Worked steps in redesigning a 65-residue minibinder against a DUF3126 domain

The target is a DUF3126 domain-containing protein from Alphaproteobacteria, and the sequence shown may be one domain of it. Every structure and every outcome described here comes from computation; none has been measured in a laboratory.

Target sequence: MTPTDIARVQTYLRRLLGSDRVRIVPPARKGLSVEVAVDDEVIGTIHQDNDEGEISYSVHLTILEEDLPPPPRDTAKRPR
Starting binder sequence: SRRRRMRRQIFQELRSLRDRAERGTRNPKRLKAMARSAARMFRYYFPDDEDYREVIELLRAIFRQ

Here is the predicted structure of the unmutated complex.
């Protein structure tokens, strides 16, 4: 991904997700991935794919179970 | 090729996660989960690849932090 690609993806994702806290981080050196960060925490990576001239971007995000809200209480046993 | 590109991307991700783990992160559990996911993908798509040893070494470095 070029610096121009990174800037364009960042603008798109900030608009799509509604948050200026999203930053697309260039690799620190050759051979590293482009990263997706929120509030200086890396939450994923992004890669450019080219399938017969069709360019796309794939994002890998990871969510921890401990960060999820508790499950809804409607899974509890119903009263008789 | 698509396979060779995917293989390279997995190694790039693991190396980035190692660098982040070594410099410190606000969420080491997430970095470790990302690393496990990338390693699982490598084993799924490249099951007999001899460089899986390097994948394991990267995981060990990430998990040591």

The target's site is mostly strand, with Glu35, the run from Glu41 to Thr45, His47, Asn50, Asp51 and Thr62. Loops add Ala28, Arg29, Gly31, Leu32 and Ser33, and a helix adds Glu66 and Asp67. It therefore mixes acidic side chains with greasy ones such as Val42, Ile43 and Leu64. The binder meets it with helix 1, helix 2 and the loop between them.

Each step applies its substitutions to the running best, the top-ranked design so far. They are carried forward only if the new design ranks above it.

Step 1. In the starting binder, helix 1 residue Arg20 forms a salt bridge with target Glu35 and packs against Glu35 and Val42, while loop residue Arg26 hydrogen-bonds to the backbone of Asp39. What happens with R20Q and R26K together?
Result: The pair ranks lower than the start, which stays the running best. No reliable contacts are predicted for either new side chain. Glutamine is uncharged, so it cannot replace the salt bridge to Glu35, which may contribute; the two effects cannot be separated.

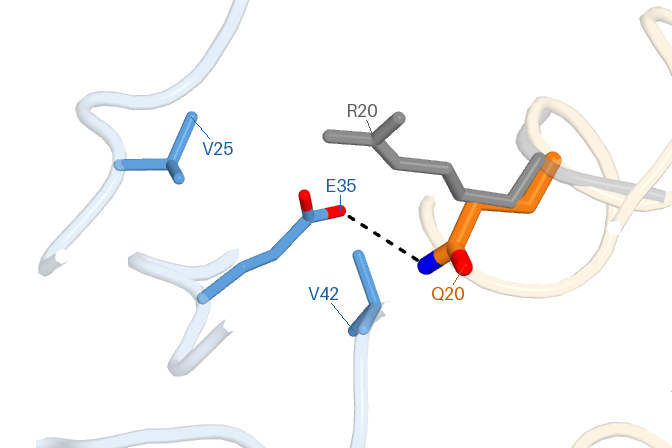
Close-up of R20Q, with the old side chain in gray, the new one in orange and target residues Val25, Glu35 and Val42 in blue. Each close-up shows one of several predicted models, with close polar atoms joined by dashes; the text counts only contacts that most of the models share.

Step 2. Arg5, on helix 1, hydrogen-bonds to the backbone of target Asn50 and forms a salt bridge with Asp51. Ser37, on helix 2, hydrogen-bonds to His60. How does the design respond to R5K with S37A?
Result: It scores about level with the running best, so neither substitution is kept. Lys5 keeps the bond to the Asn50 backbone but not the Asp51 salt bridge, and Ala37 has no lasting contact. The lost contacts seem to cost little here, perhaps because lysine preserves the positive charge.

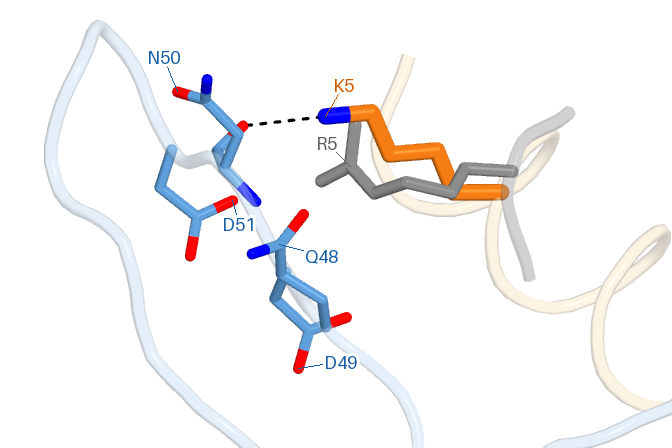
Close-up of R5K beside target residues Gln48, Asp49, Asn50 and Asp51.

Step 3. Helix 2 residue Arg30 forms salt bridges with target Glu41 and Asp67, packs on Ile43, Thr62 and Leu64, and hydrogen-bonds to the Thr62 backbone. What if R30I is combined with R5E?
Result: The double variant underperforms the running best in silico and is dropped. Neither new residue is placed with confidence. Both substitutions remove a positive charge facing acidic target residues, and Glu5 adds a negative one near Asp51, a likely but unproven cause.

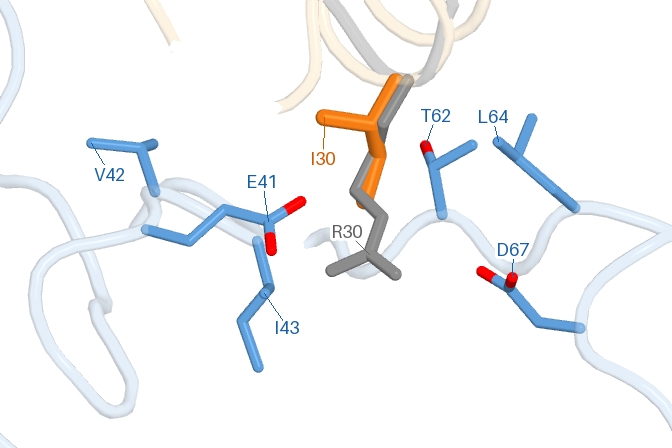
Close-up of R30I, laid onto the earlier design's pose, with target residues Glu41, Val42, Ile43, Thr62, Leu64 and Asp67.

Step 4. On helix 1, Gln9 packs on target His47 and hydrogen-bonds to Asp49, and Arg15 makes only slight contact with Gly31 and Leu32. In the loop, Asn27 packs on Glu41 and hydrogen-bonds to it. Can Q9Y, R15I and N27L improve on this?
Result: The trio is computed to be unfavorable, and the running best stands. The model gives no dependable contacts for the new residues. Leucine cannot hydrogen-bond to Glu41 through its side chain, which may be part of the loss, though three changes are mixed here.

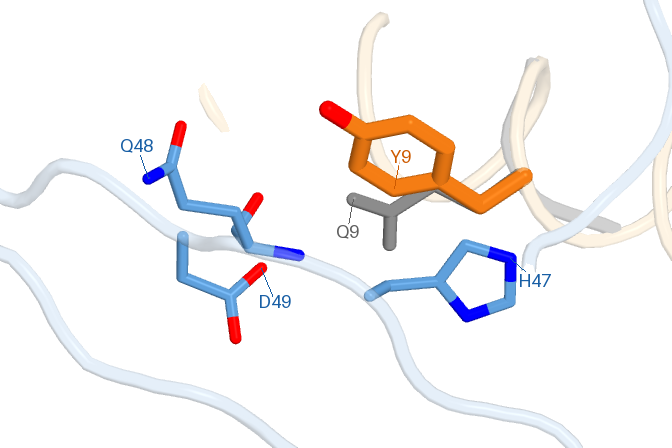
Close-up of Q9Y, laid onto the earlier design's pose, with target residues His47, Gln48 and Asp49.

Step 5. Glu13, on helix 1, hydrogen-bonds through its backbone to target Ser33 and through its side chain to Thr45 and His60, and it packs on Thr45. Lys29, on helix 2, pairs with Glu66 and packs on Leu64. What follows from E13N, K29R and, in the loop, R26Q?
Result: This variant scores below the running best and is set aside. None of the three new side chains has a trustworthy placement. K29R keeps its charge, whereas E13N and R26Q each lose one; that may matter, but the step does not show which change does the harm.

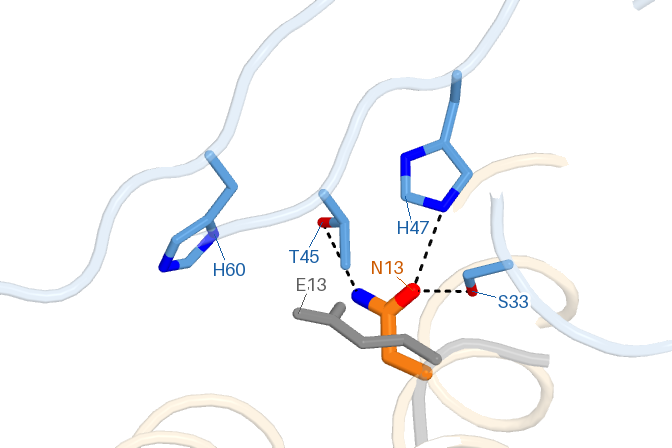
Close-up of E13N with target residues Ser33, Thr45, His47 and His60.

Step 6. Gln12, on helix 1, packs on target Gly31, Leu32 and Ser33 and makes a backbone hydrogen bond to Ser33. Asp19 forms a salt bridge with Arg29, and helix 2 residue Met34 packs on Ile43, Gly44 and Thr62. Do Q12M, D19Q and M34Y help?
Result: Together they are predicted to weaken binding, and the running best is unchanged. The new contacts cannot be read with confidence. Tyrosine is bulkier than methionine and may fit less well at position 34, while Gln19 has no charge to pair with Arg29; the blame cannot be divided.

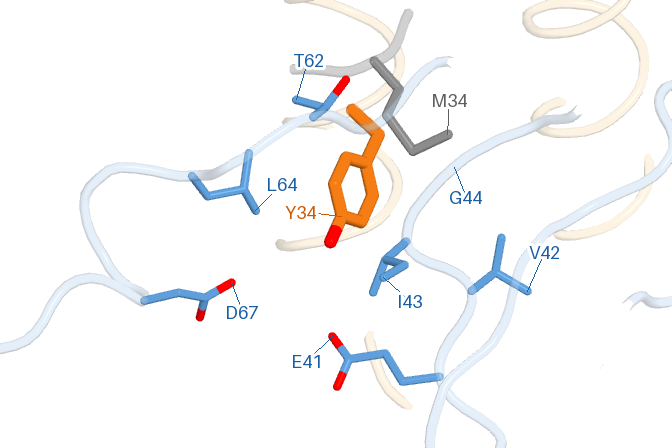
Close-up of M34Y with target residues Glu41, Val42, Ile43, Gly44, Thr62, Leu64 and Asp67.

Step 7. Glu13 returns, this time as E13D, a shorter side chain with the same charge. Alongside it comes Y45H on helix 2, where Tyr45 has no lasting target contact. Where does this pair rank?
Result: It far outperforms the running best in silico and replaces it. Asp13 keeps the backbone hydrogen bond to target Ser33 and the packing on Thr45, and its side chain now hydrogen-bonds to Ser33, Thr45 and His47, giving up His60. The shorter acid may suit this polar patch better. His45 touches nothing steadily, but its share is not isolated.

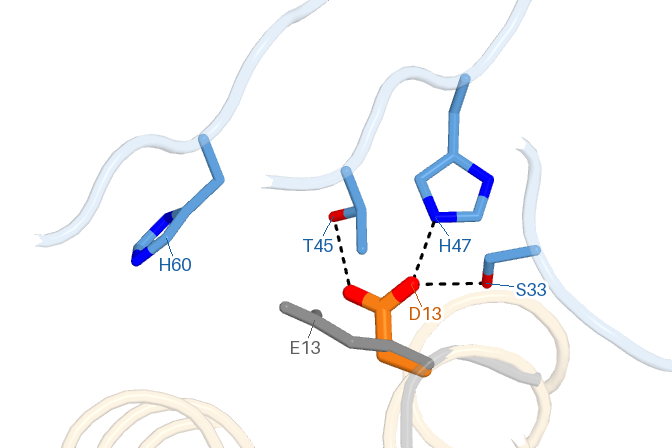
Close-up of E13D with target residues Ser33, Thr45, His47 and His60.

Step 8. In the new running best, Arg5 pairs with target Asp49 and Asp51, Lys29 with Glu66, and Arg30 with Glu41 and Asp67. What do R5P, K29M and R30E do?
Result: The design ranks far lower, and nothing is carried forward. No firm contacts are predicted for the replacements. Three positive charges facing acidic residues are gone, and Glu30 should repel Glu41 and Asp67, a plausible reason for so large a drop.

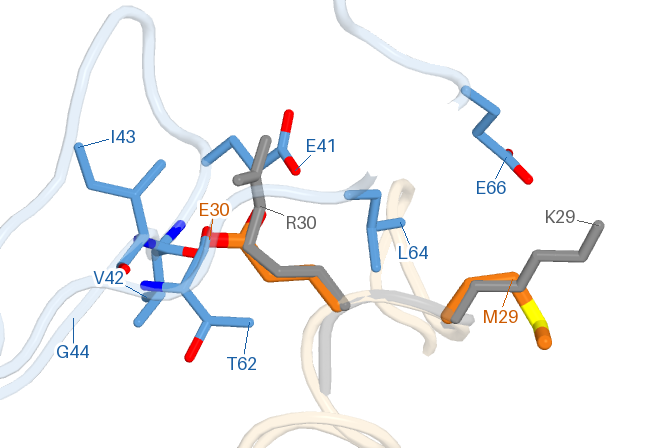
Close-up of R30E and K29M, laid onto the earlier design's pose, with target residues Glu41, Val42, Ile43, Gly44, Thr62, Leu64 and Glu66.

Step 9. Three charged residues change at once: D19N and R20H on helix 1, and K29Y on helix 2. Can neutral or aromatic side chains stand in for the salt bridges to target Arg29, Glu35 and Glu66?
Result: The variant scores far below the running best, which remains. Asn19 only grazes Arg29 and Leu32, and Tyr29 has slight contact with Leu64 and Glu66. His20 does hydrogen-bond to Glu35 and packs on Glu35 and Val42. Binder Arg18 also loses its unfavorable closeness to Arg29, yet weakened charge pairing probably outweighs that.

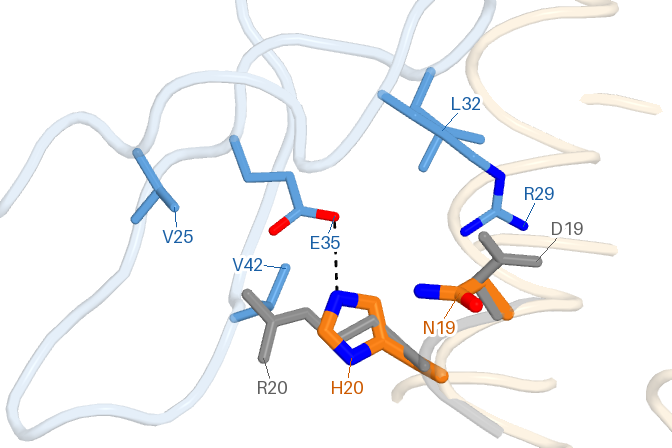
Close-up of R20H and D19N with target residues Val25, Arg29, Leu32, Glu35 and Val42.

Step 10. R20Q is tried again, now with N27S in the loop and K29R on helix 2. Does the improved background tolerate it?
Result: No; the trio is computed to be strongly unfavorable and is rejected. The model settles on no clear contacts for the new residues. Gln20 again lacks the charge to pair with target Glu35, a possible factor, but Ser27 and Arg29 changed too.

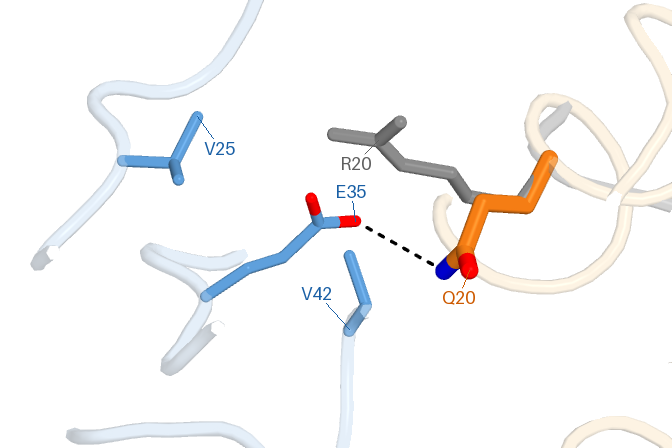
Close-up of R20Q with target residues Val25, Glu35 and Val42.

Step 11. Q9V and D19Y on helix 1 join R30I on helix 2. All three put a less polar side chain at the interface. Is more greasy contact enough?
Result: The design is predicted to bind far more weakly than the running best. Val9 still packs on target His47 but loses the bond to Asp49. Tyr19 packs on Ala28, Arg29 and Leu32 in place of a salt bridge, and Ile30 keeps its packing on Ile43, Thr62 and Leu64 but loses every polar contact. Packing alone apparently does not make up for the lost charge pairs and hydrogen bonds.

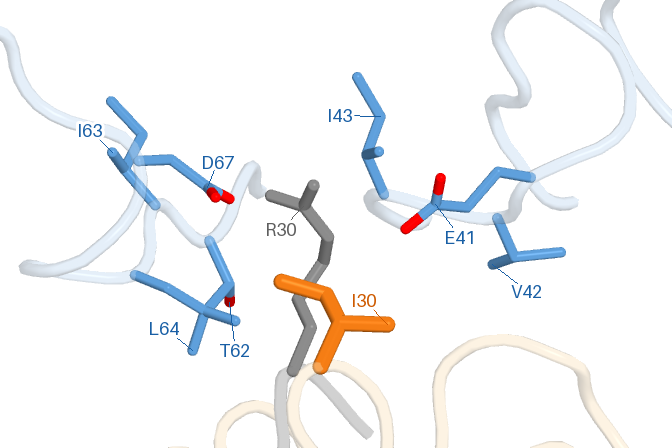
Close-up of R30I with target residues Glu41, Val42, Ile43, Thr62, Ile63, Leu64 and Asp67.

Step 12. Two helix 1 positions change: R5H, and D13M at the recently altered site. What becomes of their contacts?
Result: This pair ranks far below the running best and is discarded. His5 trades its contacts with target Asp49, Asn50 and Asp51 for a hydrogen bond to the Gln48 backbone. Met13 keeps the backbone bond to Ser33 and packs on His60, but its side chain makes none of the earlier hydrogen bonds. A nonpolar side chain is probably a poor match for that patch, though R5H may share the cost.

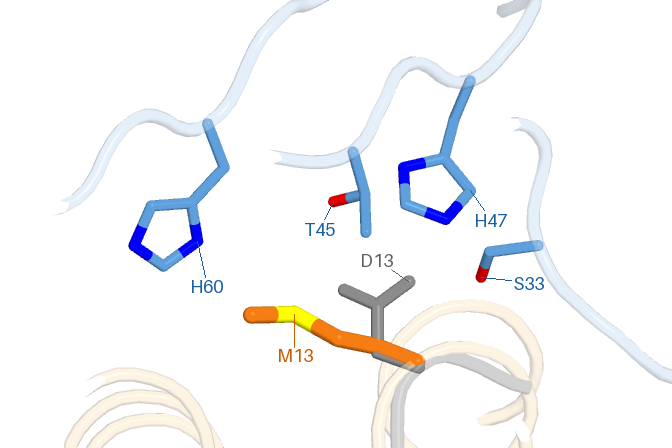
Close-up of D13M with target residues Ser33, Thr45, His47 and His60.

Step 13. Q9N shortens a polar side chain on helix 1, Q12D introduces an acid there, and L31I alters a helix 2 residue with no steady target contact. Is this combination worth keeping?
Result: Yes; it ranks higher than the running best and takes its place. Asn9 packs on target His47 and hydrogen-bonds to it, giving up Asp49. Asp12 keeps the backbone bond to Ser33 and packs on Gly31, Leu32 and Ser33. Arg5 loses its contacts with Asp49, so the contact changes are mixed and do not clearly explain the gain.

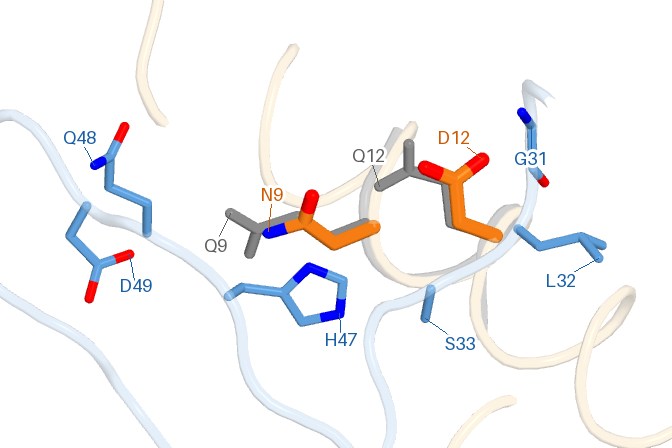
Close-up of Q12D and Q9N with target residues Gly31, Leu32, Ser33, His47, Gln48 and Asp49.

Step 14. D19E keeps the acid on helix 1 but lengthens it, while R30T puts a small polar residue on helix 2. How does the pair compare?
Result: It falls far below the running best. Glu19 retains the salt bridge with target Arg29 and adds packing on Leu32. Thr30 packs only on Thr62, without the salt bridges to Glu41 and Asp67. Nearby residues gain some contact with Val42, but the shorter, uncharged Thr30 is the likelier weak point.

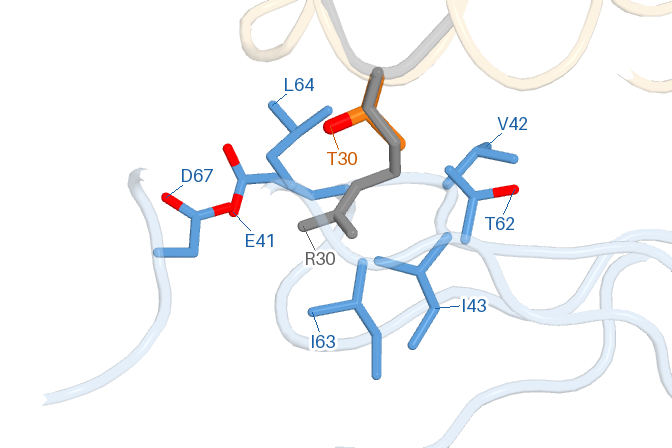
Close-up of R30T with target residues Glu41, Val42, Ile43, Thr62, Ile63, Leu64 and Asp67.

Step 15. R30K keeps the positive charge at position 30, K29E reverses the one beside it, and R2Y removes Arg2's salt bridge with target Asp51 at the start of helix 1. Does the milder change at 30 survive?
Result: Not in this company; the variant underperforms by a wide margin in silico. Lys30 keeps Glu41, Thr62 and Leu64 but loses Asp67, Ile43 and the Thr62 backbone. Glu29 has only faint contact with Leu64 and Glu66, and Tyr2 has none that lasts. Like charges at Glu29 and Glu66 probably hurt, but the three effects remain tangled.

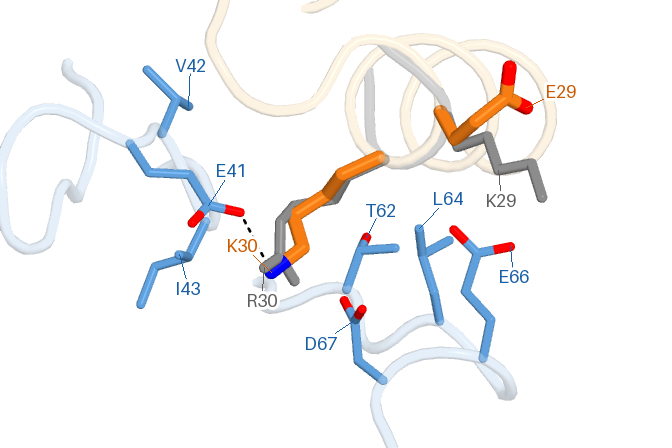
Close-up of R30K and K29E with target residues Glu41, Val42, Ile43, Thr62, Leu64, Glu66 and Asp67.

Step 16. L17A trims a helix 1 residue with no steady target contact, D19H removes the acid that pairs with target Arg29, and R26P replaces the loop arginine that bonds to the Asp39 backbone. What is the net effect?
Result: The trio scores above the running best and becomes the new one. His19 packs on Leu32 in place of the salt bridge, and Pro26 packs on Glu41 in place of its hydrogen bond. Two polar contacts disappear, so the listed contacts do not account for the gain, and no single substitution can claim it.

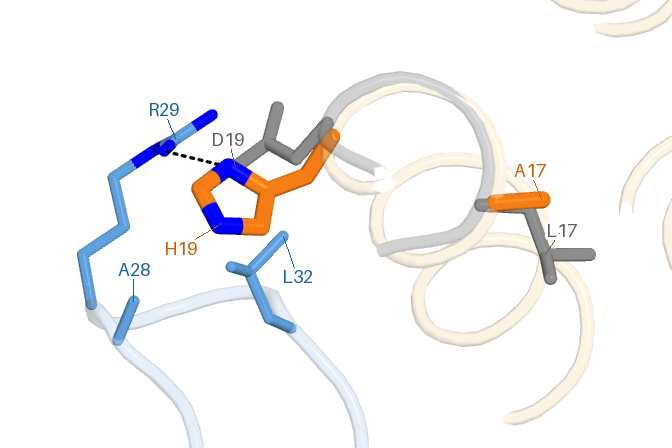
Close-up of D19H and L17A with target residues Ala28, Arg29 and Leu32.

Step 17. R5N, D13S and H19Q place small or neutral polar residues at three helix 1 positions. Can they hold the interface?
Result: They are predicted to weaken binding greatly, so the running best survives. Asn5 has no steady contact and loses the salt bridge with target Asp51. Ser13 still bonds to Ser33 but not to Thr45 or His47, and Gln19 makes only light contact with Ala28, Arg29 and Leu32. Losing the charges at 5 and 13 is a reasonable explanation, with the shares unknown.

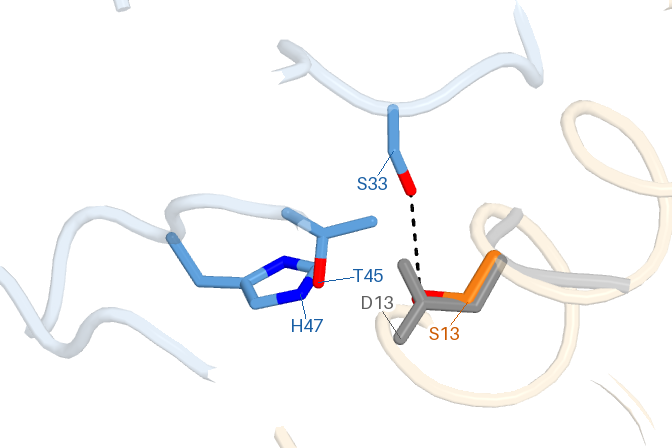
Close-up of D13S with target residues Ser33, Thr45 and His47.

The overall best is therefore the design from step 16, which ranks far above the start. It carries Q9N, Q12D, E13D, L17A, D19H, R26P, L31I and Y45H.

Final binder sequence: SRRRRMRRNIFDDLRSARHRAERGTPNPKRIKAMARSAARMFRYHFPDDEDYREVIELLRAIFRQ

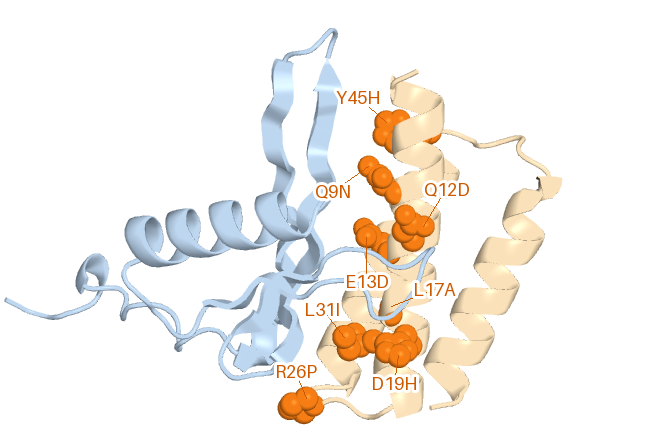
The whole final complex, with the target in pale blue, the binder in pale orange and the side chains that differ from the start as orange spheres.

What does this target want from a binder? The predictions favor positive charge opposite its acidic residues. Arg30 stands out, joining Glu41 and Asp67 while packing on Ile43, Thr62 and Leu64; designs with Ile, Glu, Thr or Lys there all rank lower, always alongside other changes. Arg20 facing Glu35 and Lys29 facing Glu66 are also best left alone, although even K29R appears only in losing combinations. At position 5, Arg serves well and Lys comes out about level, whereas Glu, Pro, His and Asn occur in weaker designs.

Near Ser33, Thr45 and His47, the predictions favor a short acid at position 13, where Asn, Met and Ser fare worse in combination. Asn9 and Asp12 belong to a successful group, as do His19 and Pro26, but their separate worth is untested. Asn27 beside Glu41 and Met34 on the Val42, Gly44 and Thr62 surface are sensible to keep. What the predictions advise against is reversing charge beside the acidic residues, or trading polar contacts for greasy packing alone.